# Substitutions in a minibinder against bacterial phosphoglycerate mutase

Target, bacterial phosphoglycerate mutase: MTFVVHAATTATATAAFAVDAPLDQRWIAALTDAAPRVPRHDHSRHGPDPASSETHSGLGLSGRSDDDLCPWDPGQWTGRTLDDIAEADPQGLHAWLTDPDSTPHAGESLTALIERVRRVLASMPPGHTIAVAGAAIARAAVVTTMGAPPSAFWRIDAAPLTVTDLRGGTDRWTVRCTGRPLDES

Starting minibinder: MRRRRKISEATKAVLIEVFEEDGYSKDDAEDVIRRFLEKYSKNGDNPPAFSTDLFIYLFDELRRRR

A model of the two together, with the target as the first chain:
């Protein structure tokens, strides 16, 4: 199982909690350069969000969308900036950063995200799957694979076009690497 | 683009409180936030998202100061 973090989106400094922003066009050359480095695989999947879909296609992959790879749901914070939330609900922002069970946005808690990704890993078909998704999915996959506390999520670096490589299957996964640039080997 | 990226004082206050609860000094937290904004301004071609990536970057920089 290999997670590839989608390329960067057009939602740079204007919306901290965007879920439907398209790829930044400056990343097209990076996708072209990375495509030959895509490891051998039996299946490919992508999150339903535009960034995941466009990255998957730009890497020359032809697999299907998987709704269980959707972005971490920011609920009522969707389309808002970090500054908007900090001014309107500073205690909610604090809870989001420090309490993994909190839902100050009425969206998906960190604990719920980690459990969703655990179910994704438990449901993978035989063979090697490449999944293109957001950084939060890759981070949650490491946390659940290691049996780490949810706070470890915030200590995992998952930059655009980096890979998180898990080895094993259904009931037992091992983290082989995380955060490795796809264009390096 | 020369436009400096900023975060509000309200955002800074929340982040500093979170980092202080985790044992970092206010001065270190403020310095790491300032350096992130400078880096983001310079590397505008590949900025991290201001949600989870901001927090992860700031924790990584703070950890390196221990």
């Amino acid at each position: 199982m290999t997670f590839v973090v989608h390329a960067a989106t057009t939602a740079t400094a204007t919306a901290a909690f965007a879920v439907d922003a398209p790829l930044d066009q400056r990343w097209i050359a990076a996708l072209t350069d990375a495509a030959p480095r895509v490891p051998r695989h039996d299946h490919s999947r992508h999150g339903p969000d535009p960034a995941s879909s466009e990255t998957h296609s730009g890497l020359g992959l032809s697999g299907r969308s998987d709704d269980d790879l959707c972005p971490w749901d920011p609920g009522q914070w969707t389309g808002r900036t970090l500054d908007d939330i900090a001014e309107a609900d500073p205690q909610g922002l604090h809870a989001w950063l420090t309490d993994p069970d909190s839902t100050p946005h009425a969206g998906e808690s960190l604990t719920a995200l980690i459990e969703r990704v655990r179910r994704v890993l438990a449901s993978m078909p035989p063979g090697h799957t490449i999944a293109v998704a957001g950084a939060a999915i890759a981070r949650a996959a490491v946390v659940t694979t290691m049996g780490a506390p949810p706070s470890a999520f915030w200590r995992i670096d998952a930059a655009p076009l980096t890979v998180t490589d898990l080895r094993g299957g259904t009931d037992r996964w091992t983290v082989r690497c995380t955060g490795r640039p796809l264009d390096e080997s | 683009m020369r436009r400096r990226r900023k975060i509000s004082e309200a955002t800074k206050a929340v982040l500093i409180e979170v980092f202080e609860e985790d044992g970092y000094s206010k001065d270190d937290a403020e310095d790491v936030i300032r350096r992130f904004l400078e880096k983001y301004s310079k590397n505008g071609d590949n900025p991290p998202a201001f949600s989870t990536d901001l927090f992860i970057y700031l924790f990584d920089e703070l950890r390196r100061r221990r």

All structures and binding effects described here came from computation rather than measurement.

## Trial 1: Leu15Glu, Gly44Ile, Ser51Ile and Arg63Gln

Together, Leu15Glu, Gly44Ile, Ser51Ile and Arg63Gln were predicted to weaken binding greatly, and the starting design remained the running best. Ser51, in the binder's third helix, had rested against target Phe17. Leu15 and Arg63 had only grazed target Leu97 and Arg155, respectively, and loop residue Gly44 had no lasting contact. The variant could not be placed reliably on the target, so no single substitution could be blamed.

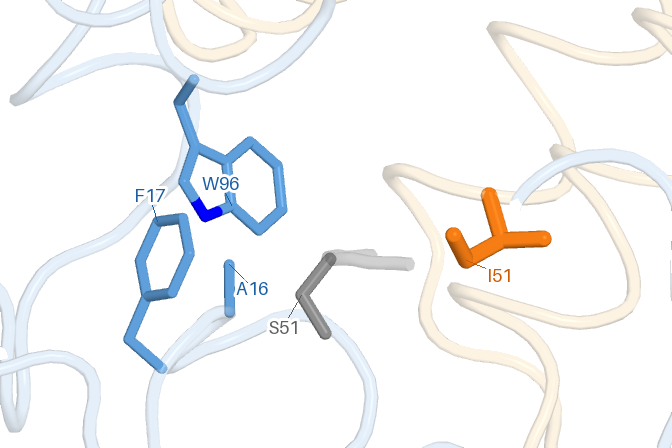
Ser51Ile near target Ala16, Phe17 and Trp96, with the variant laid onto the earlier pose, the old side chain gray, the new one orange and target residues blue. Each close-up shows one of several predicted models, with close polar atoms joined by dashes; the discussion ignores those that don't recur across predictions.

## Trial 2: Val18Ala, Tyr40Met, Asn46Asp and Phe50Gly

With Val18Ala, Tyr40Met, Asn46Asp and Phe50Gly, the binder was computed to be looser than the running best, and the set was dropped. Val18, in the binder's first helix, had lain against target His94, Leu97 and Thr98, whereas alanine reached only Leu97. In the binder's loop, Gly50 gave up phenylalanine's contact with target Ala13, while Asp46 formed a salt bridge with target Arg26. Position 40 stayed clear of the interface. Lost nonpolar contact may have outweighed the new charge pair.

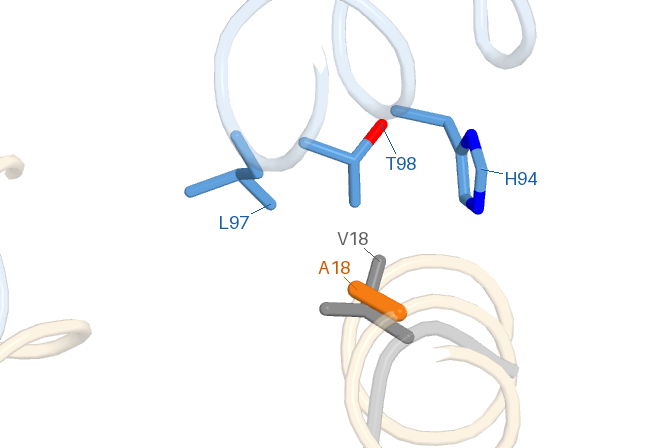
Val18Ala with target His94, Leu97 and Thr98.

## Trial 3: Phe55Trp

Once Phe55Trp was introduced, the predicted interaction persisted essentially unaltered, and phenylalanine was retained. Both aromatic side chains extended from the third helix to target Leu97 and Trp154. Binder Phe50 gained contact with target Leu82, and binder Ile56 with target Arg155 and Ile156, to no net advantage. The hydrophobic site apparently had room for the larger ring without needing it.

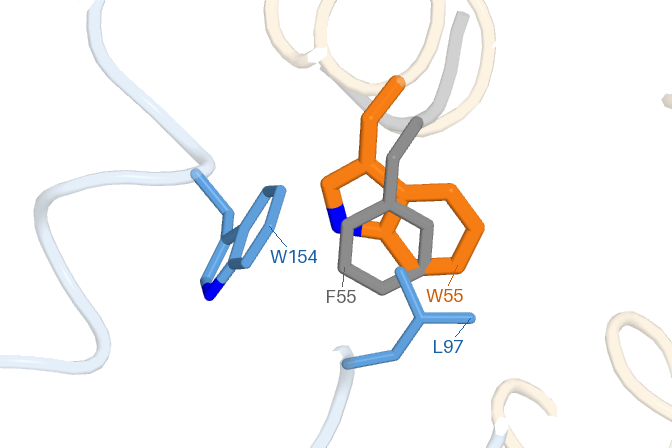
Phe55Trp with target Leu97 and Trp154.

## Trial 4: Phe50Arg

With Phe50Arg, the complex was expected to form about as readily as before, and the running best stood. The loop phenylalanine had leaned on target Ala13; arginine instead hydrogen-bonded to target His6. Binder Ser51 also gained a hydrogen bond to the backbone of target Ala15, and binder Phe59 met target Arg155. Such an even exchange suggested that the ring at position 50 was dispensable.

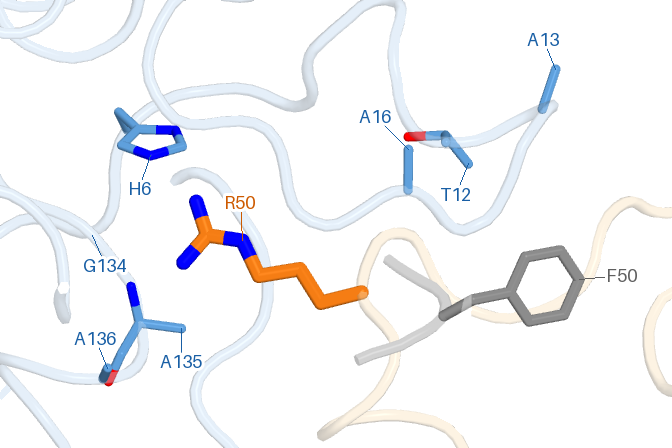
Phe50Arg among target residues including His6, Thr12, Ala13 and Ala16.

## Trial 5: Ile7Leu, Val14Leu, Glu21His and Asn46Phe

For Ile7Leu, Val14Leu, Glu21His and Asn46Phe, the prediction was, in short, far worse, and none was kept. In the first helix, Val14 had nestled among target Pro90, Leu93 and His94, and Glu21 had hydrogen-bonded to that histidine. Binder loop residues Ile7 and Asn46 had been marginal contacts. No dependable binding arrangement emerged. A longer side chain at position 14 may have crowded a close fit, but neither this change nor the loss of glutamate was tested alone.

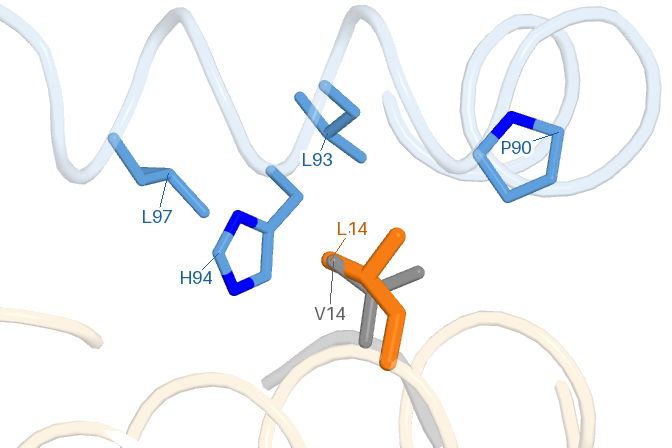
Val14Leu with target Pro90, Leu93, His94 and Leu97.

## Trial 6: Ile7Leu, Ser8Thr, Glu17Val and Arg63Lys

For predicted binding, Ile7Leu, Ser8Thr, Glu17Val and Arg63Lys were jointly harmful, and the running best was unchanged. Ser8, just before the first helix, had held target Asp83 through both backbone and side-chain hydrogen bonding. Threonine kept the backbone bond but lost that of the hydroxyl. Val17 largely withdrew from target His94, against which glutamate had rested, and Lys63 put a positive charge near target Arg155. Leu7, like isoleucine, merely brushed target Asp83. Any of the first three effects could have contributed.

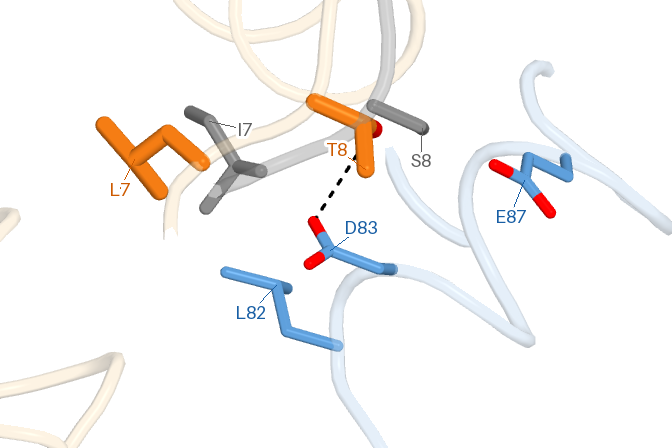
Ser8Thr and Ile7Leu near target Leu82, Asp83 and Glu87.

## Trial 7: Ala49Ile and Phe50Gly

Ala49Ile and Phe50Gly were predicted to strengthen binding, and the pair became part of the running best. Ala49 had made no lasting contact, while isoleucine lightly touched target Thr12 and Ala15. Gly50 traded the ring's contact with target Ala13 for a faint one with Thr12. Elsewhere, binder Phe59 gained target Arg155, and binder Thr11 lost target Leu82.

These modest changes did not readily explain the gain. Glycine may have let the loop settle more comfortably, although Phe50Gly had also belonged to the weaker variant of trial 2 and could not be credited alone.

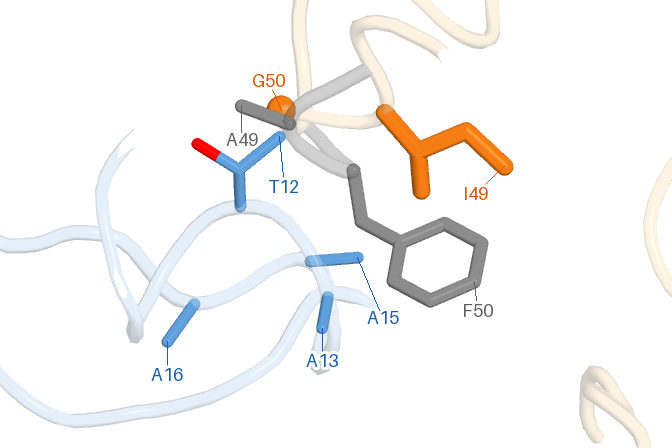
Phe50Gly and Ala49Ile beside target Thr12, Ala13, Ala15 and Ala16.

## Trial 8: Val18Ala

Val18Ala alone gave a binder likely to be looser than the running best, so valine stayed. As in trial 2, alanine kept target Leu97 but lost His94 and Thr98. This time the cost could be assigned to position 18. Valine's branching methyl groups seemed necessary to span this stretch of the target helix.

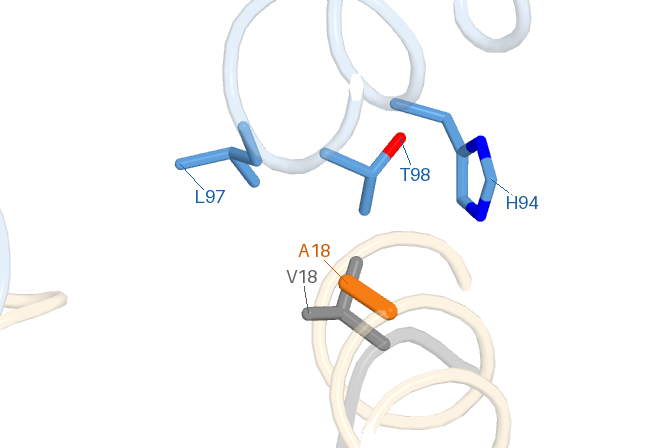
Val18Ala facing target His94, Leu97 and Thr98.

## Trial 9: Val18Lys, Glu21Pro, Asp22Gln and Asn46Glu

Once Val18Lys, Glu21Pro, Asp22Gln and Asn46Glu were introduced, the modelled interaction weakened sharply, and the variant was discarded. It had no trustworthy position on the target. Lysine brought a charge where valine had covered target His94, Leu97 and Thr98. Proline removed the group that hydrogen-bonded to His94 and may have distorted the first helix. Both seemed likelier causes than the changes to binder Asp22 and Asn46, which had only skimmed target Arg155 and Arg26, respectively.

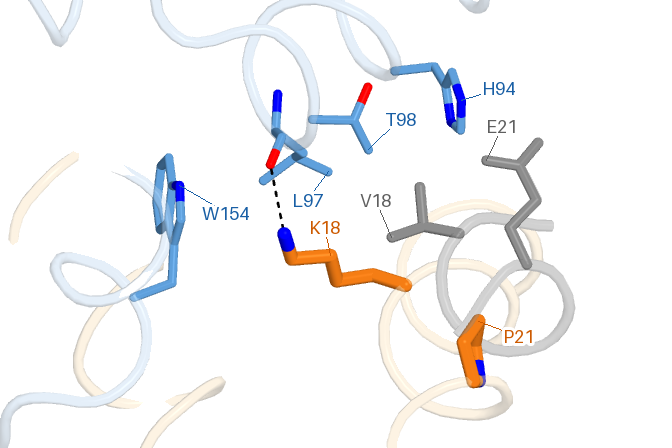
Val18Lys and Glu21Pro near target His94, Leu97, Thr98 and Trp154.

## Trial 10: Ser8His

With Ser8His, the complex was expected to form less readily, and serine was retained. Histidine still hydrogen-bonded to target Asp83, but the backbone bond and close packing disappeared. Binder Ile7 and Asn46 gained contacts with target Asp83 and Ala13, respectively, while binder Arg5 lost its bond to the Ala13 backbone and binder Phe59 left target Arg155. Together with the threonine variant, this suggested that serine's small size let its backbone and hydroxyl engage the aspartate at once.

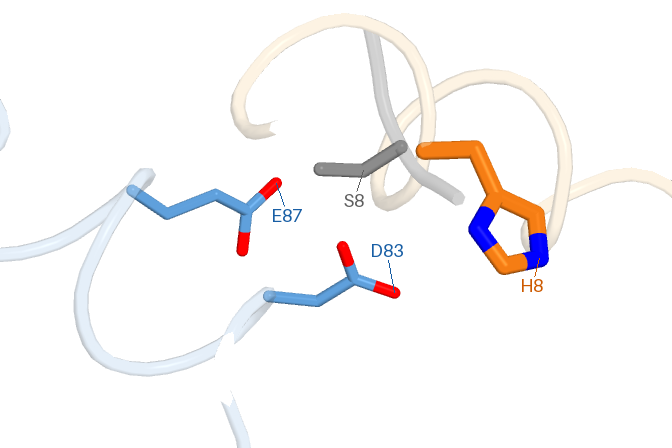
Ser8His with target Asp83 and Glu87.

## Trial 11: Met1Gly, Thr52Ala, Ile56Val and Phe59Leu

The computed verdict on Met1Gly, Thr52Ala, Ile56Val and Phe59Leu was, in a word, better, and all were carried forward. Position 1 remained away from the target, while the others reduced side chains along the third helix. Thr52 had touched target Trp72, Trp96 and Trp154 and hydrogen-bonded to Arg139; alanine kept only Trp154. Val56 likewise kept Trp154 but lost Arg139, and Leu59 met Trp154 where phenylalanine had met Arg155.

Binder Thr11 regained target Leu82, and binder Ser51 bonded to the backbone of target Ala15. Smaller side chains may have seated the helix better around target Trp154, though their individual contributions remained unknown.

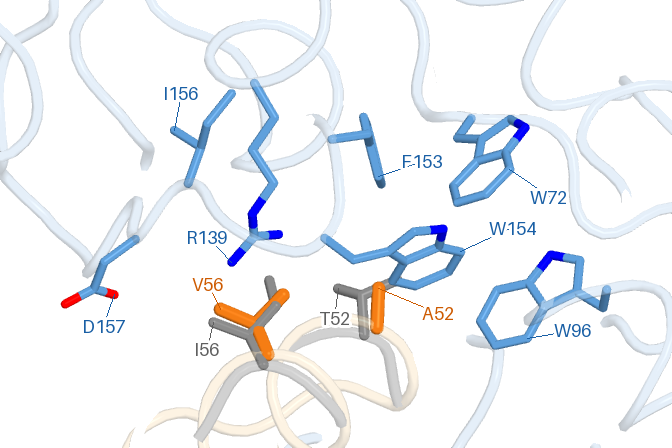
Thr52Ala and Ile56Val among target residues including Trp72, Trp96, Arg139 and Trp154.

## Trial 12: Arg5Lys, Ile7Gln, Thr11Ile and Val18Thr

For predicted binding, Arg5Lys, Ile7Gln, Thr11Ile and Val18Thr were severely harmful, and the set was rejected. No convincing complex was obtained. Binder Arg5 had hydrogen-bonded to the backbone of target Ala13, and Ile7 had been peripheral. Thr11 had touched target Leu82 while hydrogen-bonding to Asp83, a bond that isoleucine's side chain cannot make. Threonine at position 18 kept valine's shape but presented a hydroxyl to the patch around target Leu97. These swaps of polarity were plausible, unseparated causes.

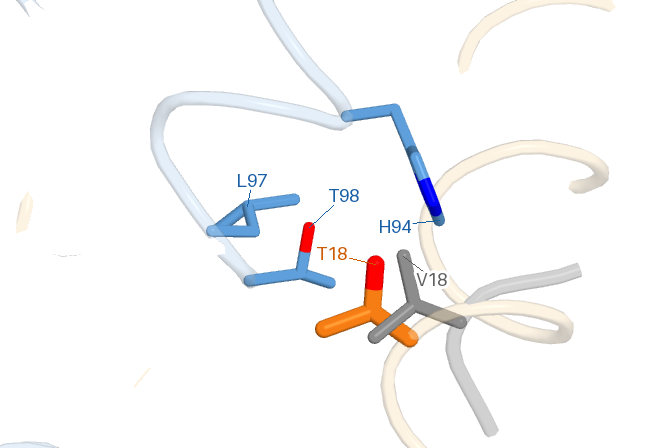
Val18Thr with target His94, Leu97 and Thr98.

## Trial 13: Ser51Pro

Ser51Pro was predicted to strengthen binding and gave the new running best. Serine had touched target Phe17 and Trp96 and hydrogen-bonded to the Ala15 backbone. Proline surrendered that bond but fitted against target Ala15, Ala16, Phe17, Leu82 and Trp96. Its compact nonpolar ring probably suited this hollow, and proline is well tolerated at the start of a helix, where this residue sat. Isoleucine here had been part of the much weaker variant of trial 1, so hydrophobicity alone could not be assumed sufficient.

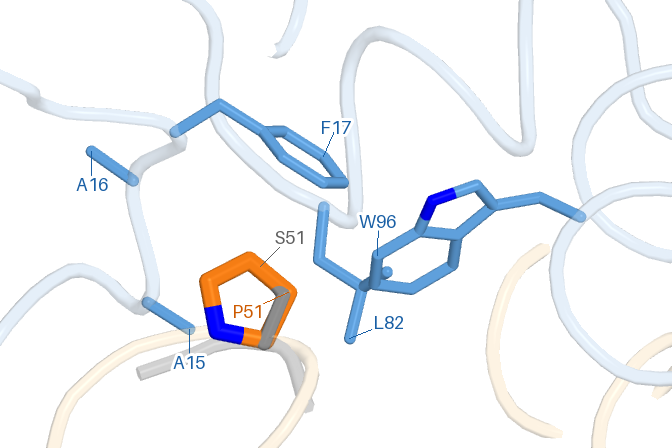
Ser51Pro with target Ala15, Ala16, Phe17, Leu82 and Trp96.

## Trial 14: Thr11Ser and Asp60Arg

Thr11Ser and Asp60Arg left the binder likely on par with the running best, and neither was adopted. Serine preserved threonine's contact with target Leu82 and its hydrogen bond to Asp83, suggesting that the hydroxyl mattered more than the methyl group. Arg60, in the third helix, formed a salt bridge with target Asp157 where aspartate had made no lasting contact. Exposed charge pairs often yield little because they must compete with water.

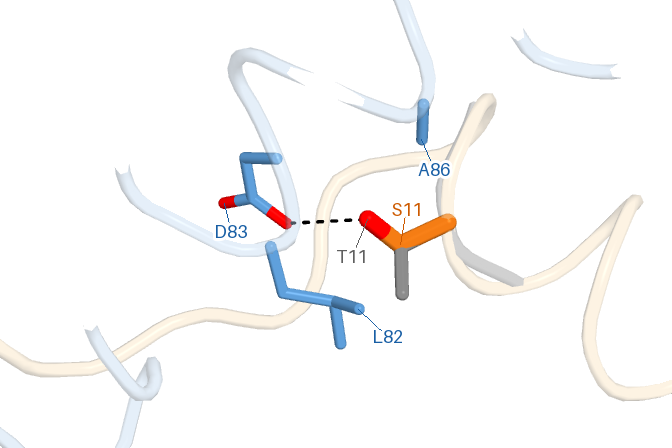
Thr11Ser with target Leu82, Asp83 and Ala86.

## Trial 15: Asn46Asp and Arg64Lys

Once Asn46Asp and Arg64Lys were introduced, the predicted interaction remained much the same, and the running best stood. Asn46 had grazed target Trp27, whereas aspartate made no persistent contact, not even the salt bridge of trial 2. Position 64, late in the third helix, stayed off the target with either side chain. Both sites appeared peripheral.

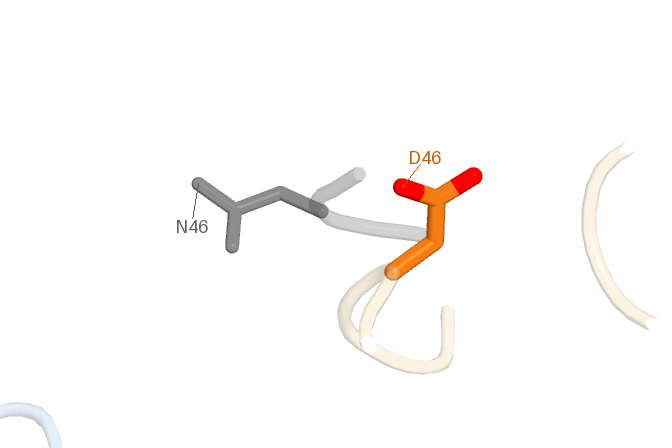
Asn46Asp, with the old binder laid onto the new pose and no target residue close enough to be drawn.

## The resulting design

The best design overall came from trial 13 and carried Met1Gly, Ala49Ile, Phe50Gly, Ser51Pro, Thr52Ala, Ile56Val and Phe59Leu. It was predicted to bind far better than the starting design, with a confidently modelled interface.

Final minibinder: GRRRRKISEATKAVLIEVFEEDGYSKDDAEDVIRRFLEKYSKNGDNPPIGPADLFVYLLDELRRRR

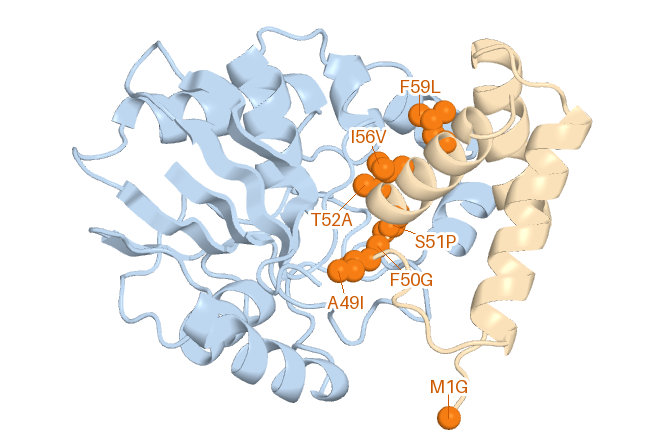
The whole final complex, with the target pale blue, the binder pale orange and side chains that differ from the start as orange spheres.

## What the target wants from a binder

Along the binder's first helix and its approach, the predictions favored small hydroxyl-bearing residues facing target Asp83: serine at position 8, and threonine or serine at 11. Valines at 14 and 18 covered the target surface from Pro90 to Thr98, with glutamates at 17 and 21 beside target His94.

In the third helix, the predictions favored proline at 51, in the hollow bordered by target Phe17, Leu82 and Trp96. Around target Trp154 they favored an aromatic ring at 55 and, as a group, the modest nonpolar side chains of Ala52, Val56 and Leu59. Binder Asp53 paired with target Arg139 in both the starting and final designs. Ile49 and Gly50 were favored together in the preceding loop.

The clearest changes to avoid were shrinking Val18 and replacing Ser8 with a bulky residue. On weaker evidence from combined substitutions, the predictions also disfavored polar side chains at 18, enlarging Val14, and removing the hydrogen-bonding groups at 11 and 21. Added salt bridges at the rim brought no evident predicted gain, whereas close nonpolar fit at position 51 did.